Student: The target is the UmuC domain of DNA polymerase IV from Shewanella sp.

Target sequence: IIHIDMDCYFAAVEMRDFPEYRGKPLAVGGSRVQRGVISTCNYEARKFGVRSAMATGYALKLCPDLILVPGRMQVYKEVSQQIRAIFSRYTELIEPLSLDEAYLDVSDCKLFKGSATLIAEAIRRDILAETGLTASAGVAPIKFLAKVASDLNKPNGQCVIPPDEVPEFVKSLSLRKIPGVG

Starting binder: SLSGFSPRYRRRLALHRLVLERILRLYHAAGVRGLDRVARGYYRAMRTDFRDPAVRRELRRIVERVLRRYQ

Structure prediction before any mutation:
């Protein structure tokens, strides 16, 4: 199982399309006046402590120079469709979780002698080449572990949990690493 | 019994049991209430590892057995 997760998805699309945002703290989200929240922010903004789901007003307090944009959902949907088309070159077993992440079961894929590690690397290369955006991946025997692994080497990285390493990896799990726990 | 399933499915089922045991232990130790909701959420999210309804039913049984340790 491979879990693919786009890096800072909405913010990355904005930095791709508007180079003036690159290198500056940027967030996609609702305005302070409308009591909005941050949907996604880039790594420059994260250095100030800005995070997804944070109230926009608090984010601006942490990072006064934060560039805030409302987002372009139709563009994000179109890029997501491009990414899913890339996935279909490698497997029919695609489970999209959102616009920016999916599980791929590549157990029957014969490319790269069936190496899930090399398949994940190839998918991430294709995404970068065709969209200009980076992605991270987790490779593991089951979906839960693949999703946990995909966060370990973010951004633009991957992590592989081979079957023989799973017992020690599971012993090392903490509440912070479990998806859906704050 | 797991003997009627393919080796890949048997391995995945065993790993799901191991992971859920760890998850529920962590949540229980942290005082989290509603472990039944956590376990059902896990089943709903993870059953798609399997297309075969019989394998999905076995995953559900595993989830229920692990949850019973905390009831």
């Amino acid at each position: 199982i491979i879990h693919i997760d786009m890096d800072c998805y909405f913010a990355a699309v904005e930095m791709r399309d508007f180079p003036e945002y690159r290198g500056k703290p940027l967030a996609v989200g609702g305005s302070r006046v409308q009591r909005g929240v941050i949907s996604t922010c880039n790594y420059e903004a994260r250095k100030f402590g800005v995070r997804s789901a944070m109230a926009t007003g608090y984010a601006l307090k942490l990072c006064p120079d934060l560039i805030l944009v409302p987002g372009r959902m139709q563009v994000y949907k179109e890029v997501s469709q491009q990414i899913r088309a890339i996935f279909s070159r490698y497997t029919e077993l695609i489970e999209p979780l959102s616009l920016d992440e999916a599980y791929l079961d590549v157990s029957d894929c014969k490319l790269f002698k069936g190496s899930a590690t090399l398949i994940a690397e190839a998918i991430r290369r294709d995404i970068l080449a065709e969209t200009g955006l980076t992605a991270s991946a987790g490779v593991a025997p089951i979906k839960f572990l693949a999703k946990v692994a995909s966060d370990l080497n973010k951004p633009n990285g991957q992590c592989v949990i081979p079957p023989d390493e799973v017992p020690e990896f599971v012993k090392s799990l903490s509440l912070r690493k479990i998806p859906g726990v704050g | 019994s797991l003997s009627g399933f393919s080796p890949r499915y048997r391995r995945r089922l065993a790993l799901h049991r191991l992971v859920l045991e760890r998850i529920l232990r962590l949540y229980h130790a942290a005082g989290v209430r509603g472990l039944d909701r956590v376990a059902r959420g896990y089943y709903r999210a993870m059953r798609t590892d399997f297309r075969d309804p019989a394998v999905r039913r076995e995953l559900r049984r595993i989830v229920e057995r692990v949850l019973r340790r905390y009831q």

Tutor: Every structure and every shift in binding discussed here is computed, not measured.

Student: What does H16R do to the binder?

Tutor: H16, in the binder's first helix, rests against the target's I142. With arginine, predicted binding is far weaker, so the starting design remains the parent. No reliable bound structure emerges, perhaps because a long, charged side chain fits poorly against isoleucine.

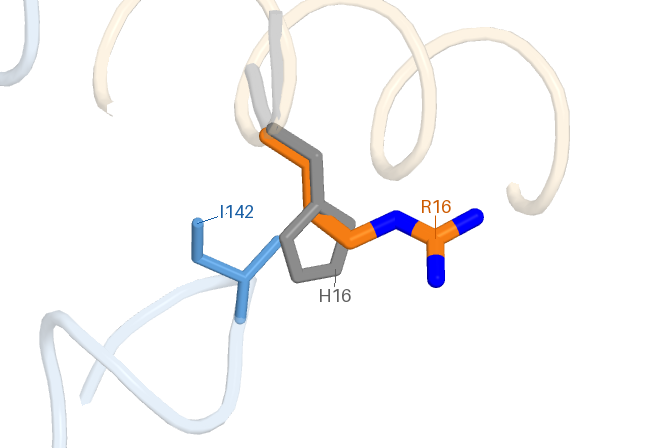
H16R beside target I142, with the old side chain gray, the new one orange and the target blue. Only one of the repeated predictions is pictured each time, with dashes for its possible hydrogen bonds; the text goes by what most predictions agree on, which may be fewer bonds.

Student: What about V19Y?

Tutor: V19, a turn further along, sits against the target's F144 and L145. This candidate's predicted binding is much weaker, and its placement is uncertain. Tyrosine is probably too bulky for the hydrophobic space valine fills.

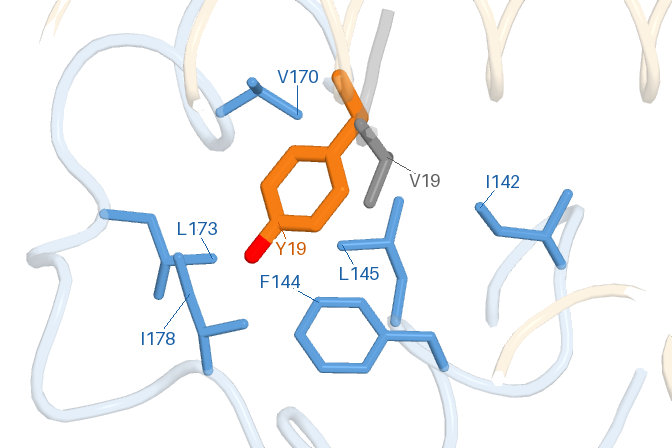
V19Y with target residues including F144, L145 and V170.

Student: And R12P?

Tutor: R12, in the first helix, forms a salt bridge with the target's D105, hydrogen bonds to S107 and the P141 backbone, and touches I1 and I142. Predicted binding is weaker. Proline only grazes I142, while binder R8 stops leaning on S107 and binder A45 loses its backbone hydrogen bond to target K143. The lost polar contacts likely matter, and proline may also distort the helix.

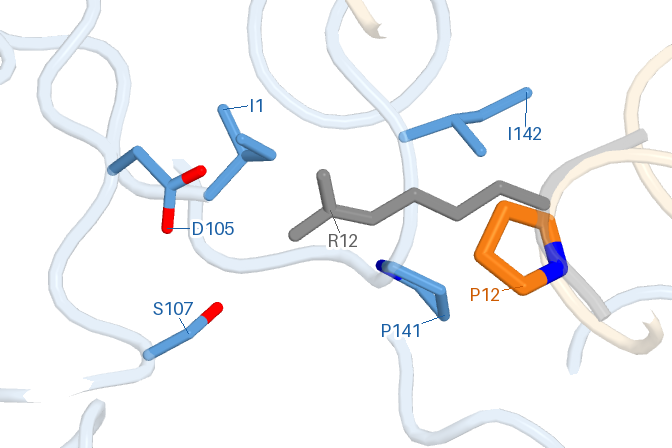
R12P with target I1, D105, S107, P141 and I142.

Student: How does M46Y fare?

Tutor: M46, in the second helix, lies against the target's K143 and F144. Predicted binding is stronger, and this candidate becomes the parent. Tyrosine keeps both partners, and binder D49 gains a hydrogen bond to the K143 backbone. The binder gives up R8's packing against S107, R12's against I1 and A45's bond to K143. A ring may cover the phenylalanine and the lysine's carbon chain better than methionine does.

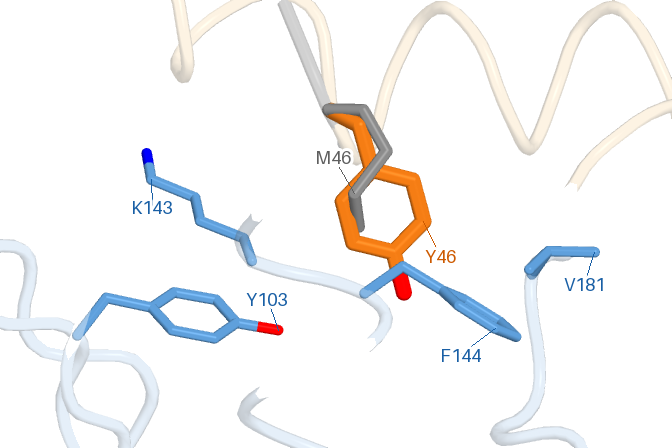
M46Y with target Y103, K143, F144 and V181.

Student: What happens with L15Y and L26F together?

Tutor: Both are in the first helix, where L15 meets the target's P141, I142 and V166, and L26 meets S174 and L175. The pair makes predicted binding far weaker, with no dependable structure. The larger rings may crowd the interface, but neither change can be singled out.

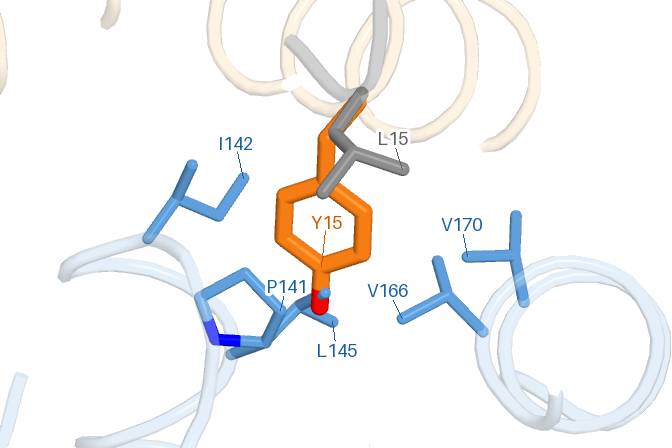
L15Y laid onto the parent's pose, near target P141, I142 and V166.

Student: And I23D?

Tutor: I23, in the first helix, touches the target's F144 and I178. Predicted binding weakens sharply, and the binder cannot be placed with confidence. Burying a negative charge among hydrophobic side chains is probably costly.

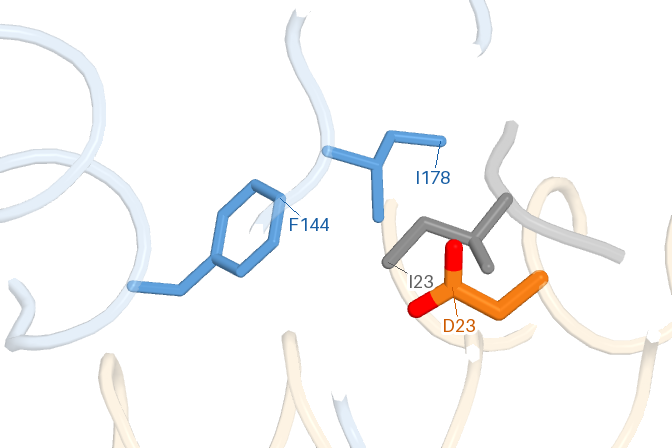
I23D laid onto the parent's pose, near target F144 and I178.

Student: What does V19W do?

Tutor: It replaces the valine tucked against the target's F144 and L145. Predicted binding is far weaker, leaving no trustworthy contacts to inspect. Since tyrosine fares similarly, this site seems to lack room for a large ring.

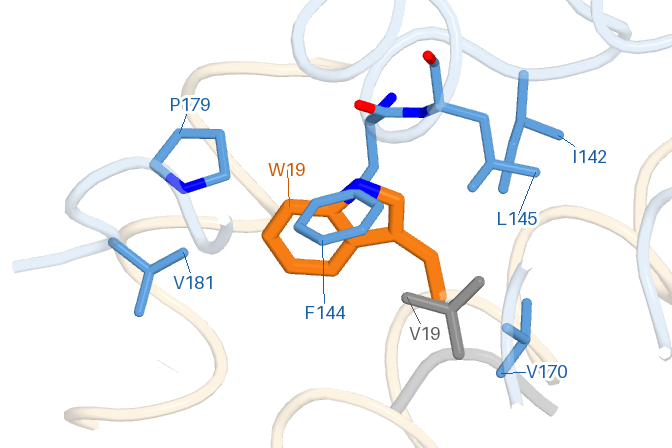
V19W on the parent's pose, with target residues including F144 and L145.

Student: How about R22A?

Tutor: From the first helix, R22 hydrogen bonds to the target backbone at V170, K171 and L173, and lies along V170 and L173. Alanine gives much weaker predicted binding and an uncertain complex. Its methyl group cannot donate hydrogen bonds to backbone carbonyls, so an anchor is probably lost.

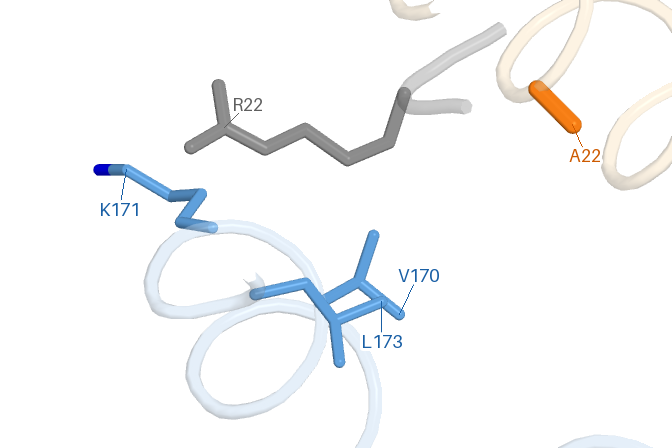
R22A on the parent's pose, with target V170, K171 and L173.

Student: And Y42L with R44P?

Tutor: In the second helix, Y42 touches the target's F144, while R44 has no lasting target contact. Predicted binding is far weaker, and no clear arrangement appears. Losing the aromatic contact, disrupting the helix with proline, or both could be responsible.

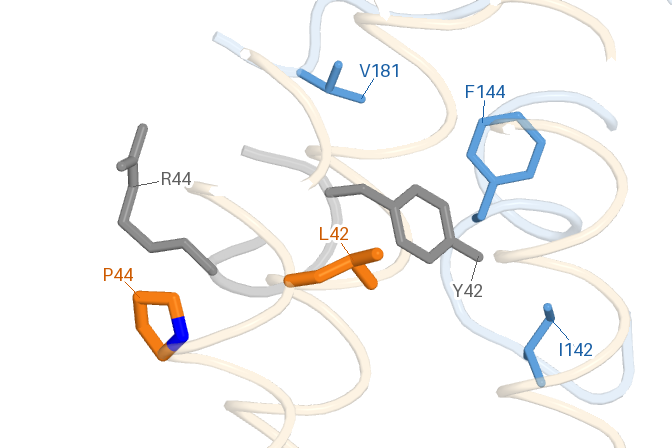
Y42L and R44P on the parent's pose, with target I142, F144 and V181.

Student: What comes of I23V?

Tutor: The isoleucine sits against the target's F144 and I178. Valine makes predicted binding stronger, so it joins Y46 in the parent. It touches the same residues, so the contacts do not explain the gain, though a smaller hydrophobic side chain may fit more easily.

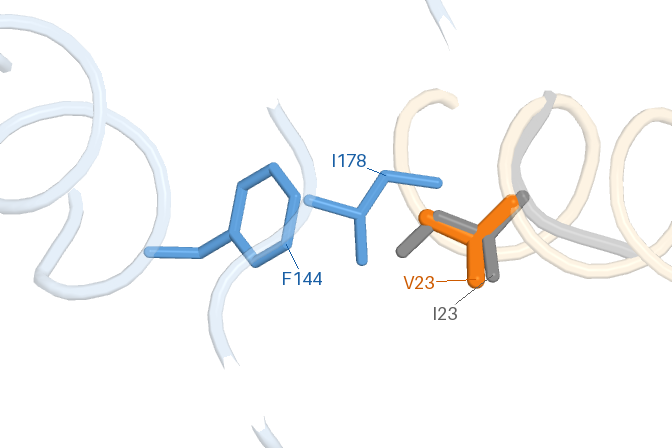
I23V with target F144 and I178.

Student: What about L15I with A45R?

Tutor: L15 contacts the target's P141, I142 and V166, and A45, in the second helix, just brushes E95. This candidate has much weaker predicted binding and no reliable placement. By itself, it cannot show which change is responsible.

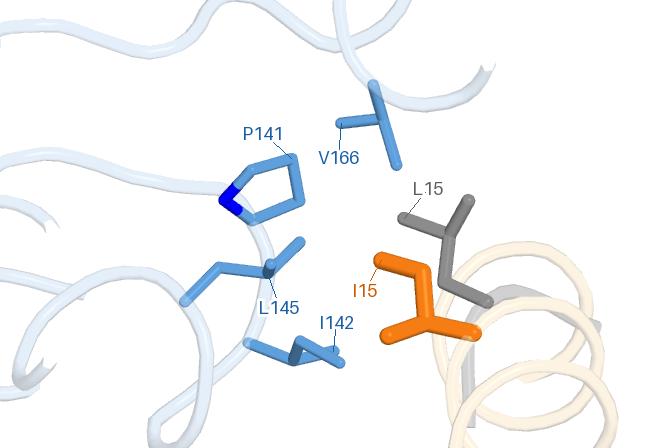
L15I on the parent's pose, with target P141, I142, L145 and V166.

Student: And L15I alone?

Tutor: The leucine again starts against the target's P141, I142 and V166. Predicted binding is about the same, and the parent keeps leucine. Isoleucine holds those contacts, and binder R12 regains target I1. That implicates A45R in the previous candidate, alone or in combination, possibly because arginine lacks room.

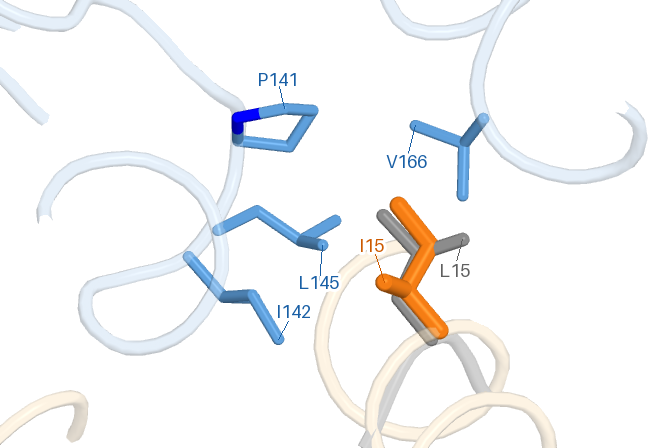
L15I with target P141, I142, L145 and V166.

Student: How do L13F and V55A fare together?

Tutor: Neither L13, in the first helix, nor V55, in the third, touches the target consistently. Predicted binding is stronger, and both changes enter the parent. The new residues make no steady contact either, and binder R12 loses its hydrogen bond to the target's P141 backbone. The contacts leave this gain unexplained, and neither change can take sole credit.

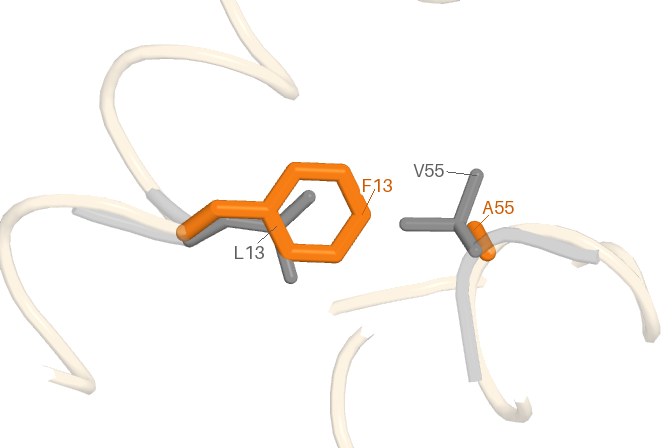
L13F and V55A, with no target residue near enough to draw.

Student: What does Y42T do?

Tutor: It removes the ring resting on the target's F144. Predicted binding becomes far weaker, with the binder's position unresolved. The aromatic contact probably matters, which also fits the candidate carrying Y42L.

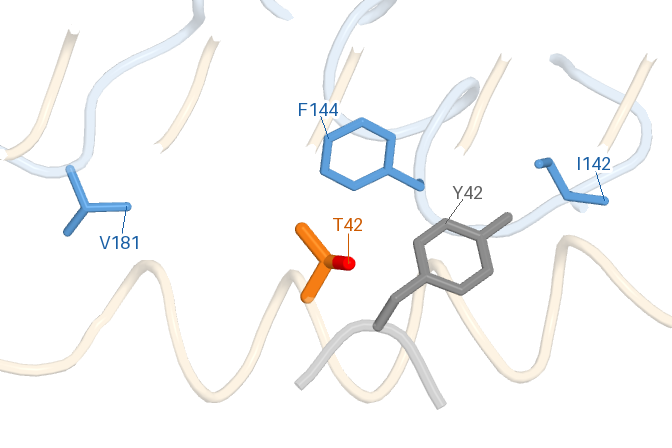
Y42T on the parent's pose, with target I142, F144 and V181.

Student: And A30S?

Tutor: A30, in the first helix, only grazes the target's L175. Predicted binding is essentially unchanged, so the parent stays. Serine makes the same glancing contact, suggesting that either small side chain suits this spot.

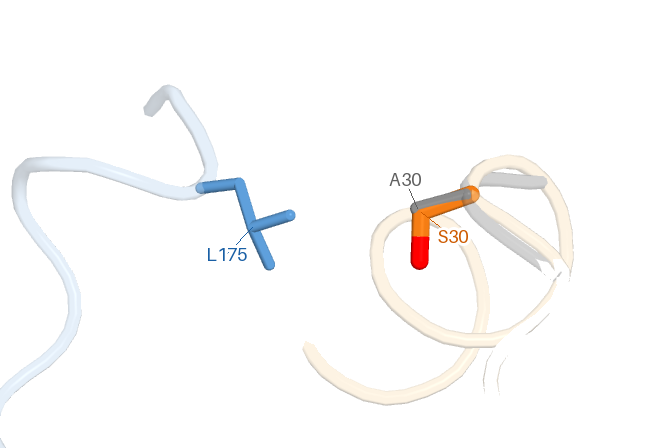
A30S beside target L175.

Student: What about L15Y with Y46M?

Tutor: L15 lies against the target's P141, I142 and V166, and Y46 against K143 and F144. Predicted binding is weaker. Both replacements keep those partners, and Y15 also reaches target P163. Binder A45 regains its bond to K143, but binder R22 loses its bond to the V170 backbone, and binder T48 its backbone bond to K143. Undoing the favorable M46Y plausibly contributes, though tyrosine's own effect at 15 is not isolated.

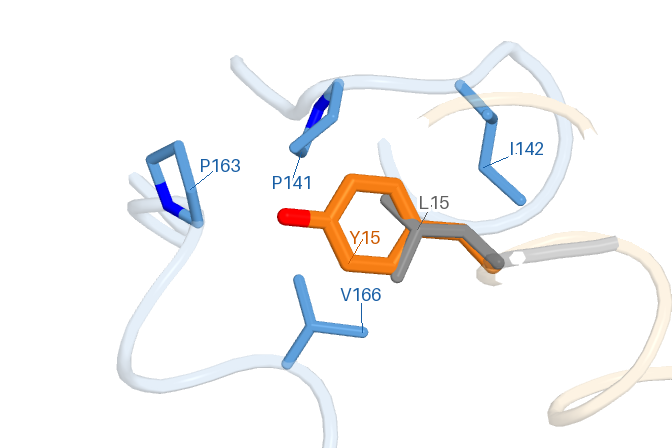
L15Y with target P141, I142, P163 and V166.

Student: How does Y46G fare?

Tutor: Y46 covers the target's K143 and F144. With glycine, predicted binding is much weaker and the complex is uncertain. Removing the side chain likely leaves that patch bare and may loosen the helix.

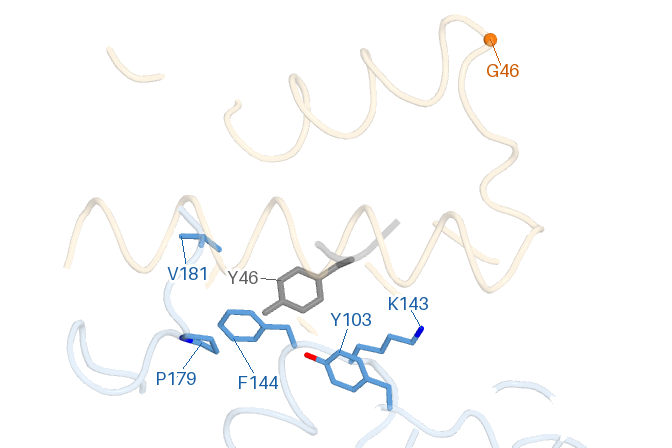
Y46G on the parent's pose, with target residues including K143 and F144.

Student: And G41N together with Y46G?

Tutor: G41, in the second helix, has no regular target partner, while Y46 meets the target's K143 and F144. Predicted binding is again far weaker, without a dependable structure. Y46G alone does as much, and asparagine evidently does not rescue it.

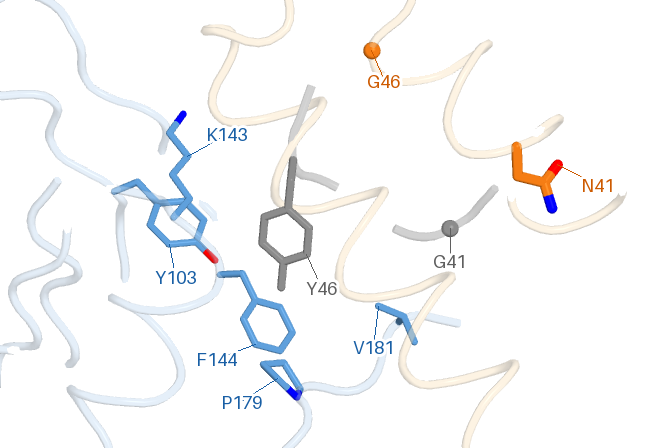
Y46G and G41N on the parent's pose, with target residues including K143 and F144.

Student: Which design is best overall?

Tutor: The one carrying L13F, I23V, M46Y and V55A. Its predicted binding is far stronger than the starting design's, and its interface is modelled with confidence.

Final binder: SLSGFSPRYRRRFALHRLVLERVLRLYHAAGVRGLDRVARGYYRAYRTDFRDPAARRELRRIVERVLRRYQ

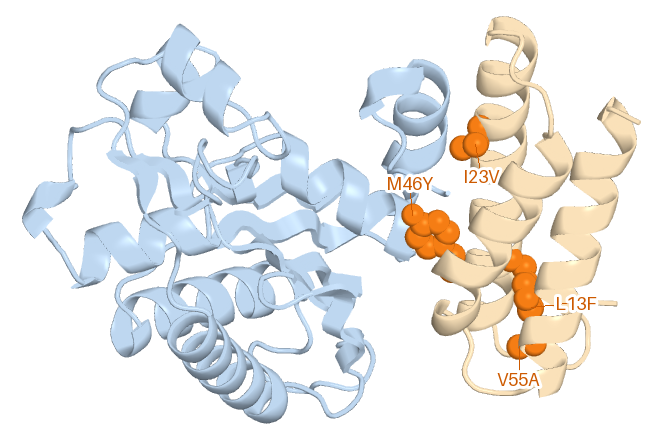
The final complex, with the target pale blue, the binder pale orange and the side chains that differ from the start as orange spheres.

Student: So what does this target want from a binder?

Tutor: The predictions favor a first helix with aliphatic side chains facing the target: leucine or isoleucine at 15 against P141, I142 and V166, and valines at 19 and 23 around F144, L145 and I178. Arginines flank them, with binder R12 reaching target D105 and S107, and binder R22 holding the target backbone at V170, K171 and L173. Histidine at 16 is preferred to arginine against I142.

On the second helix, the predictions favor tyrosines at 42 and 46 against target F144. Binder T48 and D49 add hydrogen bonds around target E95 and K143, though no candidate changes them. What the predictions disfavor is a large ring at 19, aspartate at 23, proline at 12, a small residue at 22, 42 or 46, and probably arginine at 45.